# Nanobody design against a Hypervirulence associated protein TUDOR domain-containing protein

The target was a Hypervirulence associated protein TUDOR domain-containing protein from Agaricomycetes, possibly a single domain of it.

Target sequence: MSSSHVKDKHSEPIRVGDTVASKARGGRQYGEVTDIVTTKEEAEEAGAKNPPKVLYEDQHGHLVSHNPGTVVHGEDPTK

Starting nanobody, numbered sequentially along the chain: QVQLVETGGGLVQPGGSLRLSCTASGFDGDIVLSTWYRQAPGKQRELVAVIFSRRGRTNYTDSVRGRFTISRDNTKNMVYLQMNSLKPEDTAVYYCNVDFGTSWGQGTQVTVSS

Predicted structure:
């Protein structure tokens, strides 16, 4: 019924539709959050491993997943 | 080449309902997920809903959760958005996409006005 929000690196709540960014091999990945999974059942439904995870489409069109504490809001993961 | 065609938009009073349809063609391979976006005048296109093909998991932005339902017909590569309890702030051009592709359809206009 109700869902818990996970928080980004700066303890800001992450919601579906937010723009987030993380560091990645070869640069950065950023995009709009499509899903947030906090249980193993949710992760399996979304194709992610080791919840909690934030899933988003990166700027190259790939679905990526990252630990919530490793992302920041916005497109610049160094902020 | 991927082609996306959105239909079902229209003019509706607040509290009304519309059902949008999206036909995806020209896609090579299985679709992993499908999305609906919307873009109001003067705003950036924003995510509305997502459905994952494998197990049908869905998600929504908070502004539409509980009012909109995304669904998919796996046999026809059709994606739908059932929009209930429409509000003036839902007024926008609605677009679908598959697997975050770079091809976009023309969209379908939804106008909610009393």
């Amino acid at each position: 019924m109700s869902s818990s929000h996970v928080k980004d690196k700066h303890s800001e709540p992450i919601r579906v539709g937010d723009t987030v960014a993380s560091k990645a091999r070869g640069g950065r990945q950023y995009g709009e959050v499509t899903d947030i999974v906090t249980t193993k059942e949710e992760a399996e439904e979304a194709g992610a491993k080791n919840p909690p995870k934030v899933l988003y489409e990166d700027q190259h069109g790939h679905l990526v997943s990252h630990n919530p504490g490793t992302v920041v809001h916005g497109e610049d993961p160094t902020k | 080449q991927v082609q996306l065609v959105e239909t079902g938009g229209g003019l509706v009073q607040p509290g009304g309902s519309l059902r949008l349809s999206c036909t995806a063609s020209g896609f090579d391979g299985d679709i992993v997920l499908s999305t609906w976006y919307r873009q109001a005048p003067g705003k950036q296109r924003e995510l509305v809903a997502v459905i994952f093909s494998r197990r049908g998991r869905t998600n929504y932005t908070d502004s539409v959760r509980g009012r909109f339902t995304i669904s998919r017909d796996n046999t026809k590569n059709m994606v739908y958005l059932q929009m209930n309890s429409l509000k003036p702030e839902d007024t926008a051009v609605y677009y679908c996409n598959v697997d975050f592709g770079t091809s976009w359809g023309q969209g379908t206009q939804v106008t909610v006005s009393s």

Every structure and outcome described here was predicted by computer rather than measured.

## Trial 1: p.Asn59His

Replacing the binder's Asn59, in CDR2, with histidine was predicted to be harmful. The swap exchanged a small amide for a larger ring. Neither the starting design nor the variant could be placed reliably on the target, so no contact explained the result. The starting design remained the current lead.

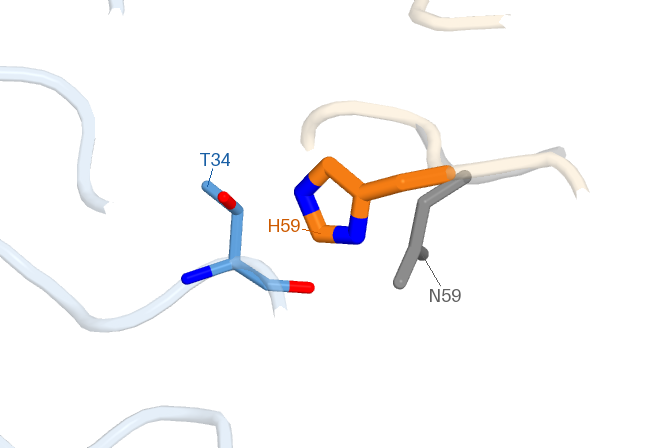
The p.Asn59His swap near target Thr34, with the old binder laid onto the new pose, the old side chain gray, the new one orange and target residues blue. In every panel, a dashed line is a polar contact in that particular model; a bond that most other predictions lack is treated as absent in the text.

## Trial 2: p.Phe100Trp

Tryptophan in place of the binder's Phe100, in CDR3, underperformed in silico. It added aromatic bulk and a hydrogen-bond donor, but the binding position stayed uncertain, leaving the cause unknown.

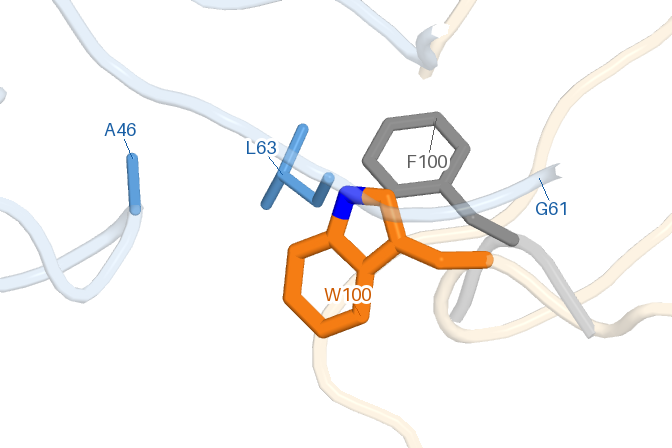
The p.Phe100Trp swap near target Ala46, Gly61 and Leu63, with the old binder laid onto the new pose.

## Trial 3: p.Arg57Gly

When the binder's Arg57, in CDR2, became glycine, predicted affinity decreased. Glycine removes the positive charge and frees the backbone. Without a dependable model of the complex, these effects could not be separated.

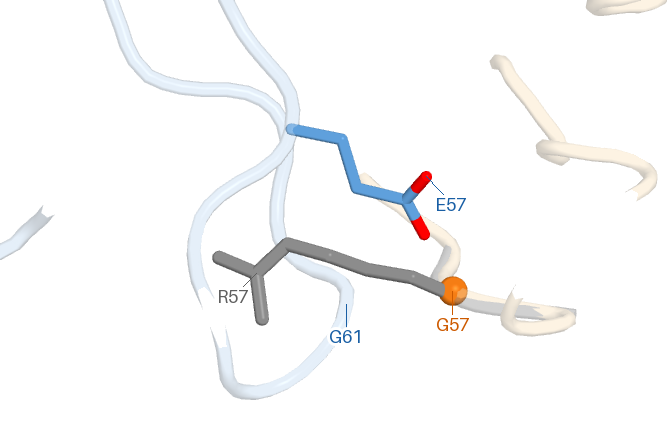
The p.Arg57Gly swap near target Glu57 and Gly61, with the old binder laid onto the new pose.

## Trial 4: p.Arg57Phe

Phenylalanine at the same position made the nanobody less likely to bind, by the model. The placement was again unreliable, but a large neutral side chain had now also fallen short, suggesting that arginine supplied more than bulk.

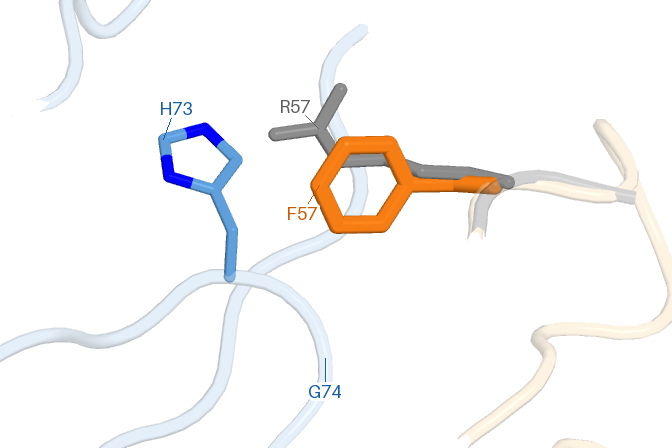
The p.Arg57Phe swap near target His73 and Gly74, with the old binder laid onto the new pose.

## Trial 5: p.Val50Pro

Changing the binder's Val50, in CDR2, to proline was predicted to be harmful. There were no trustworthy contacts to compare. Proline restricts the backbone and lacks an amide hydrogen, so it may have disturbed the local fold.

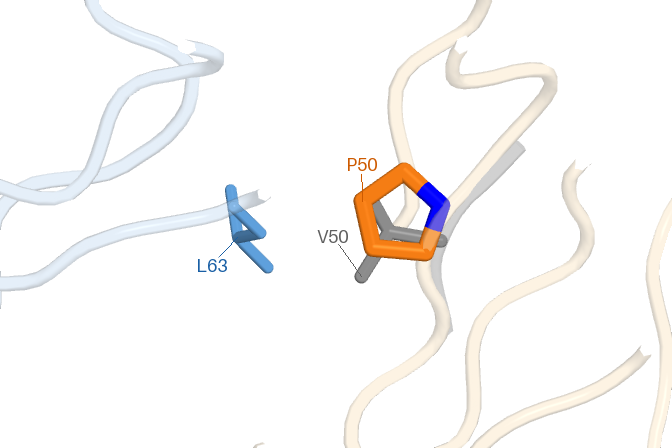
The p.Val50Pro swap near target Leu63, with the old binder laid onto the new pose.

## Trial 6: p.Asn59Met

With methionine replacing the binder's Asn59, the design underperformed in silico. A compact hydrogen-bonding group gave way to a flexible hydrophobic chain, and the orientation on the target remained unresolved.

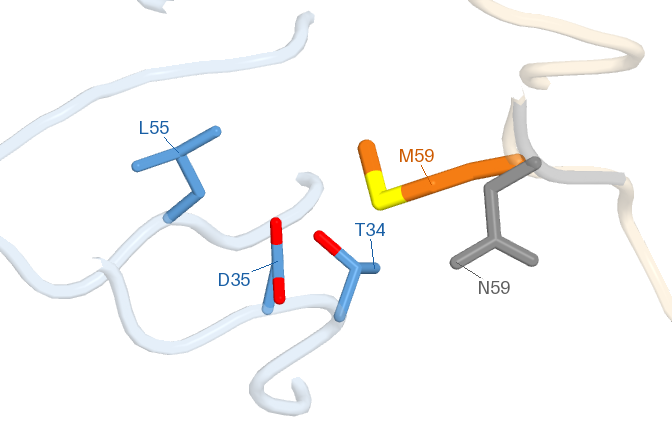
The p.Asn59Met swap near target Thr34, Asp35 and Leu55, with the old binder laid onto the new pose.

## Trial 7: p.Asn59Lys

Lysine at binder position 59 decreased predicted affinity, and no reliable interface emerged. Histidine, methionine and lysine differ in chemistry but are all larger than asparagine, so this position may have preferred a short polar side chain.

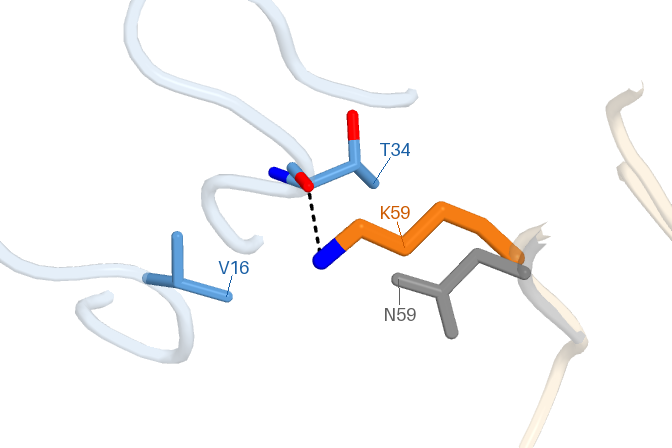
The p.Asn59Lys swap near target Val16 and Thr34, with the old binder laid onto the new pose.

## Trial 8: p.Arg57Leu

Leucine in place of the binder's Arg57 was less likely to bind, by the model. The contacts were too uncertain to interpret. Like glycine and phenylalanine, however, leucine lacks a positive charge, which pointed to a possible common cause.

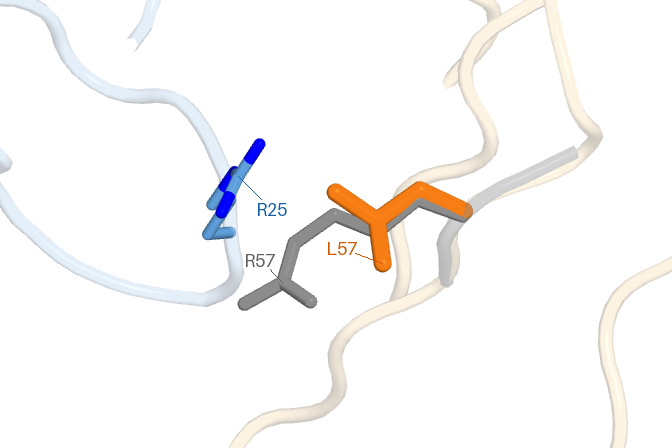
The p.Arg57Leu swap near target Arg25, with the old binder laid onto the new pose.

## Trial 9: p.Phe100Val

Shrinking the binder's Phe100 to valine was predicted to be harmless, leaving the design about level with the current lead. Phenylalanine had no well-defined placement, and valine made no consistent contact with the target. The swap was not kept.

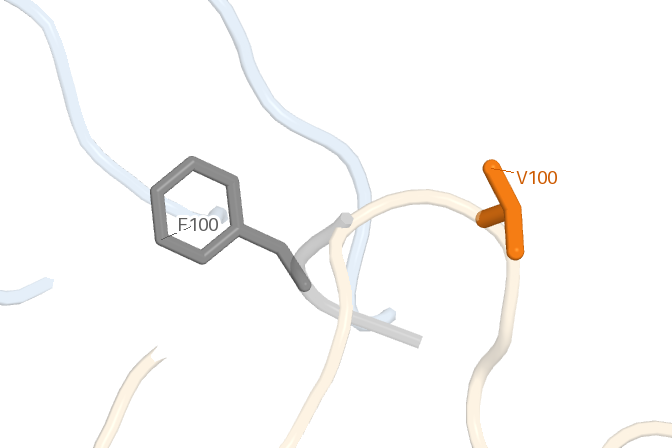
The p.Phe100Val swap, with the old binder laid onto the new pose and no target residue close enough to draw.

## Trial 10: p.Phe52Glu

Turning the binder's Phe52, in CDR2, into glutamate was predicted to be harmful. A hydrophobic ring became a negative charge, and the model still could not settle on how the proteins met.

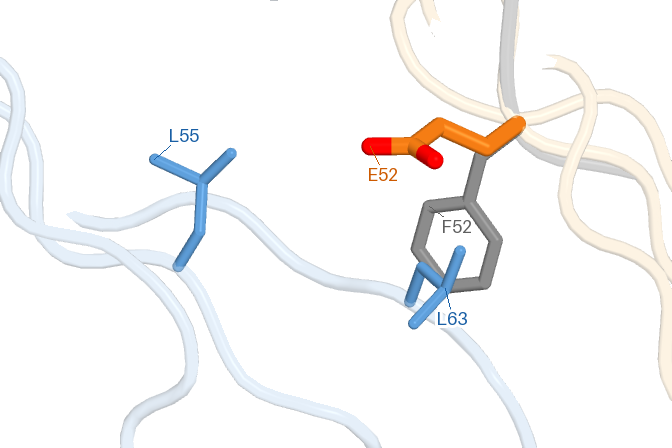
The p.Phe52Glu swap near target Leu55 and Leu63, with the old binder laid onto the new pose.

## Trial 11: p.Phe52Ile

Isoleucine at binder position 52 underperformed in silico. It kept the hydrophobic character but replaced a flat ring with a branched chain. No dependable contacts showed why that mattered.

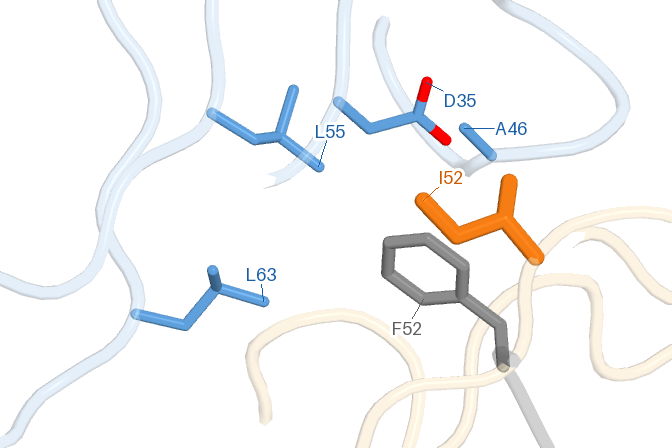
The p.Phe52Ile swap near target Asp35, Ala46, Leu55 and Leu63.

## Trial 12: p.Asp99Thr

When the binder's Asp99, in CDR3, became threonine, predicted affinity increased. The aspartate design had no reliable placement, and Thr99 itself formed no lasting contact with the target, so direct interactions did not explain the gain. Removing a negative charge, or altering the loop's shape, may have helped indirectly. This variant became the current lead.

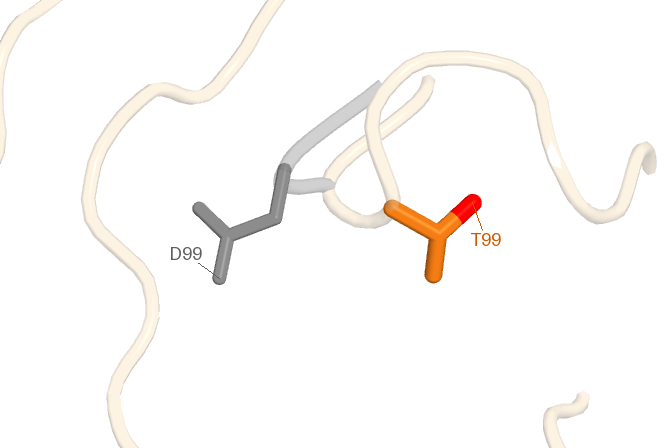
The p.Asp99Thr swap, with no target residue close enough to draw.

## Trial 13: p.Phe52Gln

Glutamine in place of the binder's Phe52 outperformed the current lead in silico. Phenylalanine had rested against target Asp35, Ala46 and Leu55. Gln52 retained only the Ala46 contact but added a hydrogen bond to that residue's backbone. Nearby, the binder's Arg55 shifted its packing from target Glu45 to Ala46 and Gly47.

A neutral amide plausibly suited this spot because it could donate a hydrogen bond without bringing negative charge near Asp35. Isoleucine cannot donate one, and glutamate is charged, although both were tested before Thr99 was present. Gln52 was carried forward alongside Thr99.

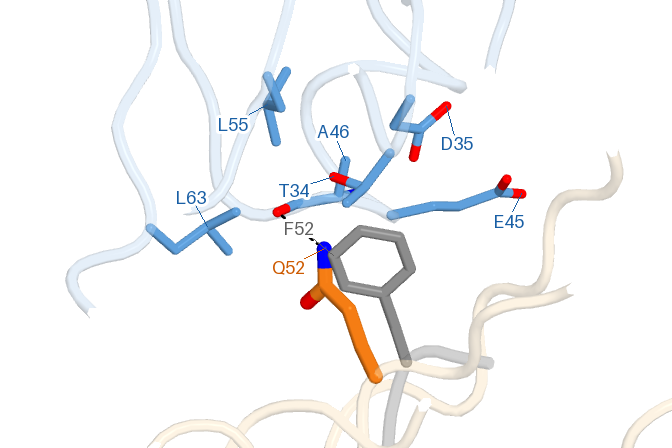
The p.Phe52Gln swap near target Thr34, Asp35, Glu45, Ala46, Leu55 and Leu63.

## Trial 14: p.Arg55Asn

Asparagine replacing the binder's Arg55, in CDR2, made the design less likely to bind, by the model. Arginine had hydrogen-bonded to the backbone of target Glu44 and lain against Ala46 and Gly47. Asn55 made only a hydrogen bond to the backbone of Glu45.

Other binder residues adjusted. Gln52 traded its bond to the target's Ala46 backbone for one to Asp35, and Asn59 gained a bond to the Thr34 backbone. Arg57 stopped packing against target Glu45, and Thr61 lost touch with target Val16. A short, neutral side chain may have been a poorer match for this acidic helix. The swap was dropped.

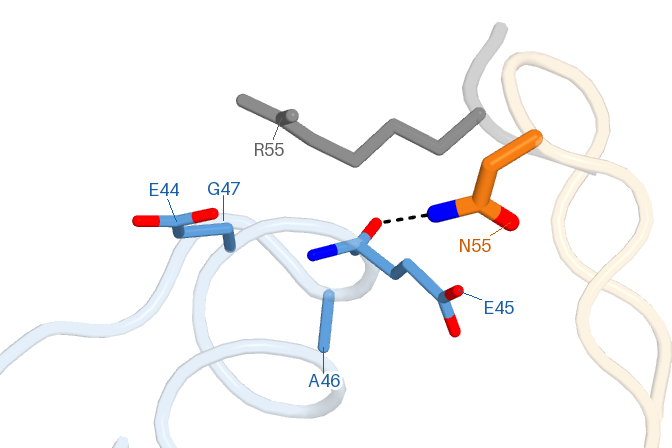
The p.Arg55Asn swap near target Glu44, Glu45, Ala46 and Gly47.

## Trial 15: p.Arg57Ser

With serine replacing the binder's Arg57, predicted affinity decreased sharply. In the current lead, arginine lay against target Asp35, Glu45 and Ala46 and formed salt bridges with both acids. The serine variant could no longer be placed reliably at all.

Arginine's long, positively charged side chain probably anchored the loop between the two carboxylates. Serine has neither the reach nor the charge, and the earlier glycine, phenylalanine and leucine variants could not have formed salt bridges either. Arg57 stayed.

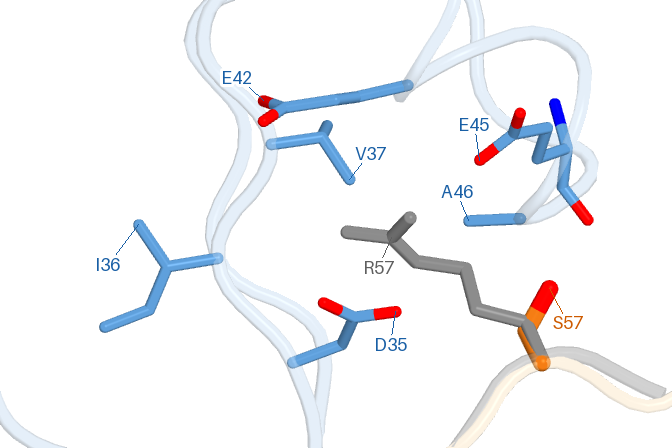
The p.Arg57Ser swap near target Asp35, Ile36, Val37, Glu42, Glu45 and Ala46, with the variant laid onto the earlier design's pose.

## Trial 16: p.Arg55Lys

Exchanging the binder's Arg55 for lysine was predicted to be helpful. Lys55 only grazed target Glu45, giving up arginine's hydrogen bond to the Glu44 backbone and its packing against Ala46 and Gly47. The neighboring binder residue, Arg54, took over the Glu44 bond and the Gly47 contact, while Asn59 gained a bond to the target's Thr34 backbone.

That Asn59 bond had also appeared with Asn55, so it was unlikely to explain the gain alone. Lysine may have let Arg54 settle in while, unlike asparagine, preserving positive charge beside the acidic helix. Lys55 joined the current lead.

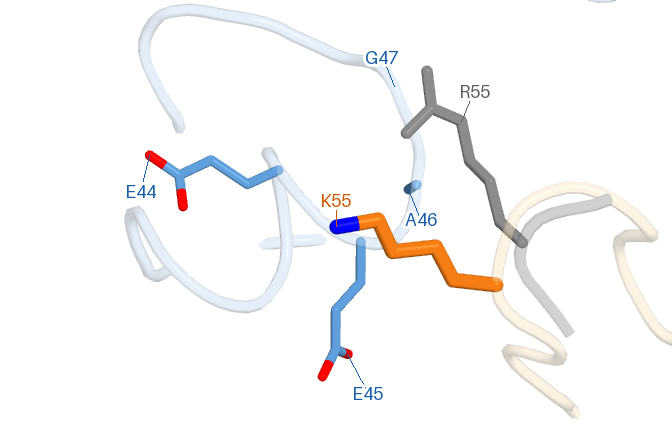
The p.Arg55Lys swap near target Glu44, Glu45, Ala46 and Gly47.

## Trial 17: p.Phe100His

Histidine in place of the binder's Phe100 outperformed the current lead in silico. Phenylalanine had packed against target Glu57 and Gly61, with a backbone hydrogen bond to Glu57. His100 lost that bond, kept both packing contacts and added one with target His60. The binder's framework residue Leu47 also came to rest against target Gly17.

A compact, polar ring may have suited this polar patch better. That reading fitted the earlier results with bulky tryptophan and ringless valine, though both were tested on the starting design. The swap was kept.

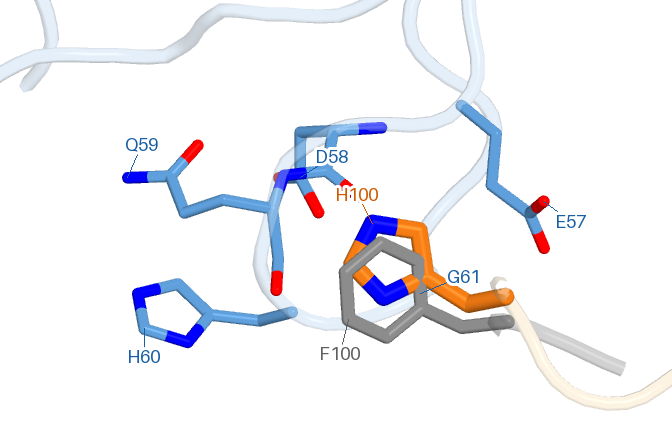
The p.Phe100His swap near target Glu57, Asp58, Gln59, His60 and Gly61.

## The resulting design

The best design combined p.Phe52Gln, p.Arg55Lys, p.Asp99Thr and p.Phe100His. It far outperformed the starting nanobody in silico, and its interface was predicted with confidence.

Final sequence: QVQLVETGGGLVQPGGSLRLSCTASGFDGDIVLSTWYRQAPGKQRELVAVIQSRKGRTNYTDSVRGRFTISRDNTKNMVYLQMNSLKPEDTAVYYCNVTHGTSWGQGTQVTVSS

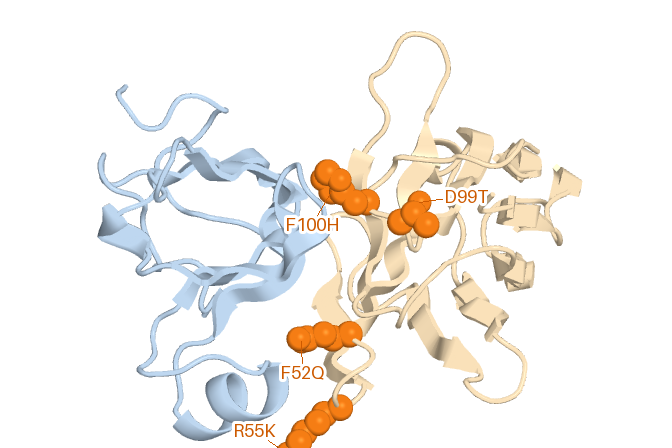
The whole final complex, with the target pale blue, the binder pale orange and side chains that differ from the start shown as orange spheres.

## What this target wanted from a binder

The predictions favored long, positive side chains in CDR2, facing the target's acidic residues. The clearest case was binder Arg57, which bridged target Asp35 and Glu45 and packed against Glu42 and Ala46. In the final model, binder Arg54 and Lys55 both formed salt bridges with target Glu44.

Neutral amides were favored beside these charges. Binder Gln52 hydrogen-bonded to the target's Ala46 backbone, and binder Asn59 to Asp35 and the Thr34 backbone. In CDR3, the model preferred a small polar ring at position 100, against target Glu57, His60 and Gly61, and threonine over aspartate at position 99.

Supporting contacts came from binder Leu33 and Val50 on target Thr34, binder Leu47 on target Gly17 and Glu32, and binder Thr61 on target Val16. Binder Asp62 paired with target Arg15. Of these supporting positions, only 50 was varied.

The predictions argued against larger side chains at binder position 59, proline at 50, glutamate or isoleucine at 52, and tryptophan at 100, though all were tried only on the uncertainly placed starting design. They also disfavored asparagine at 55 and, most strongly, giving up the arginine at 57.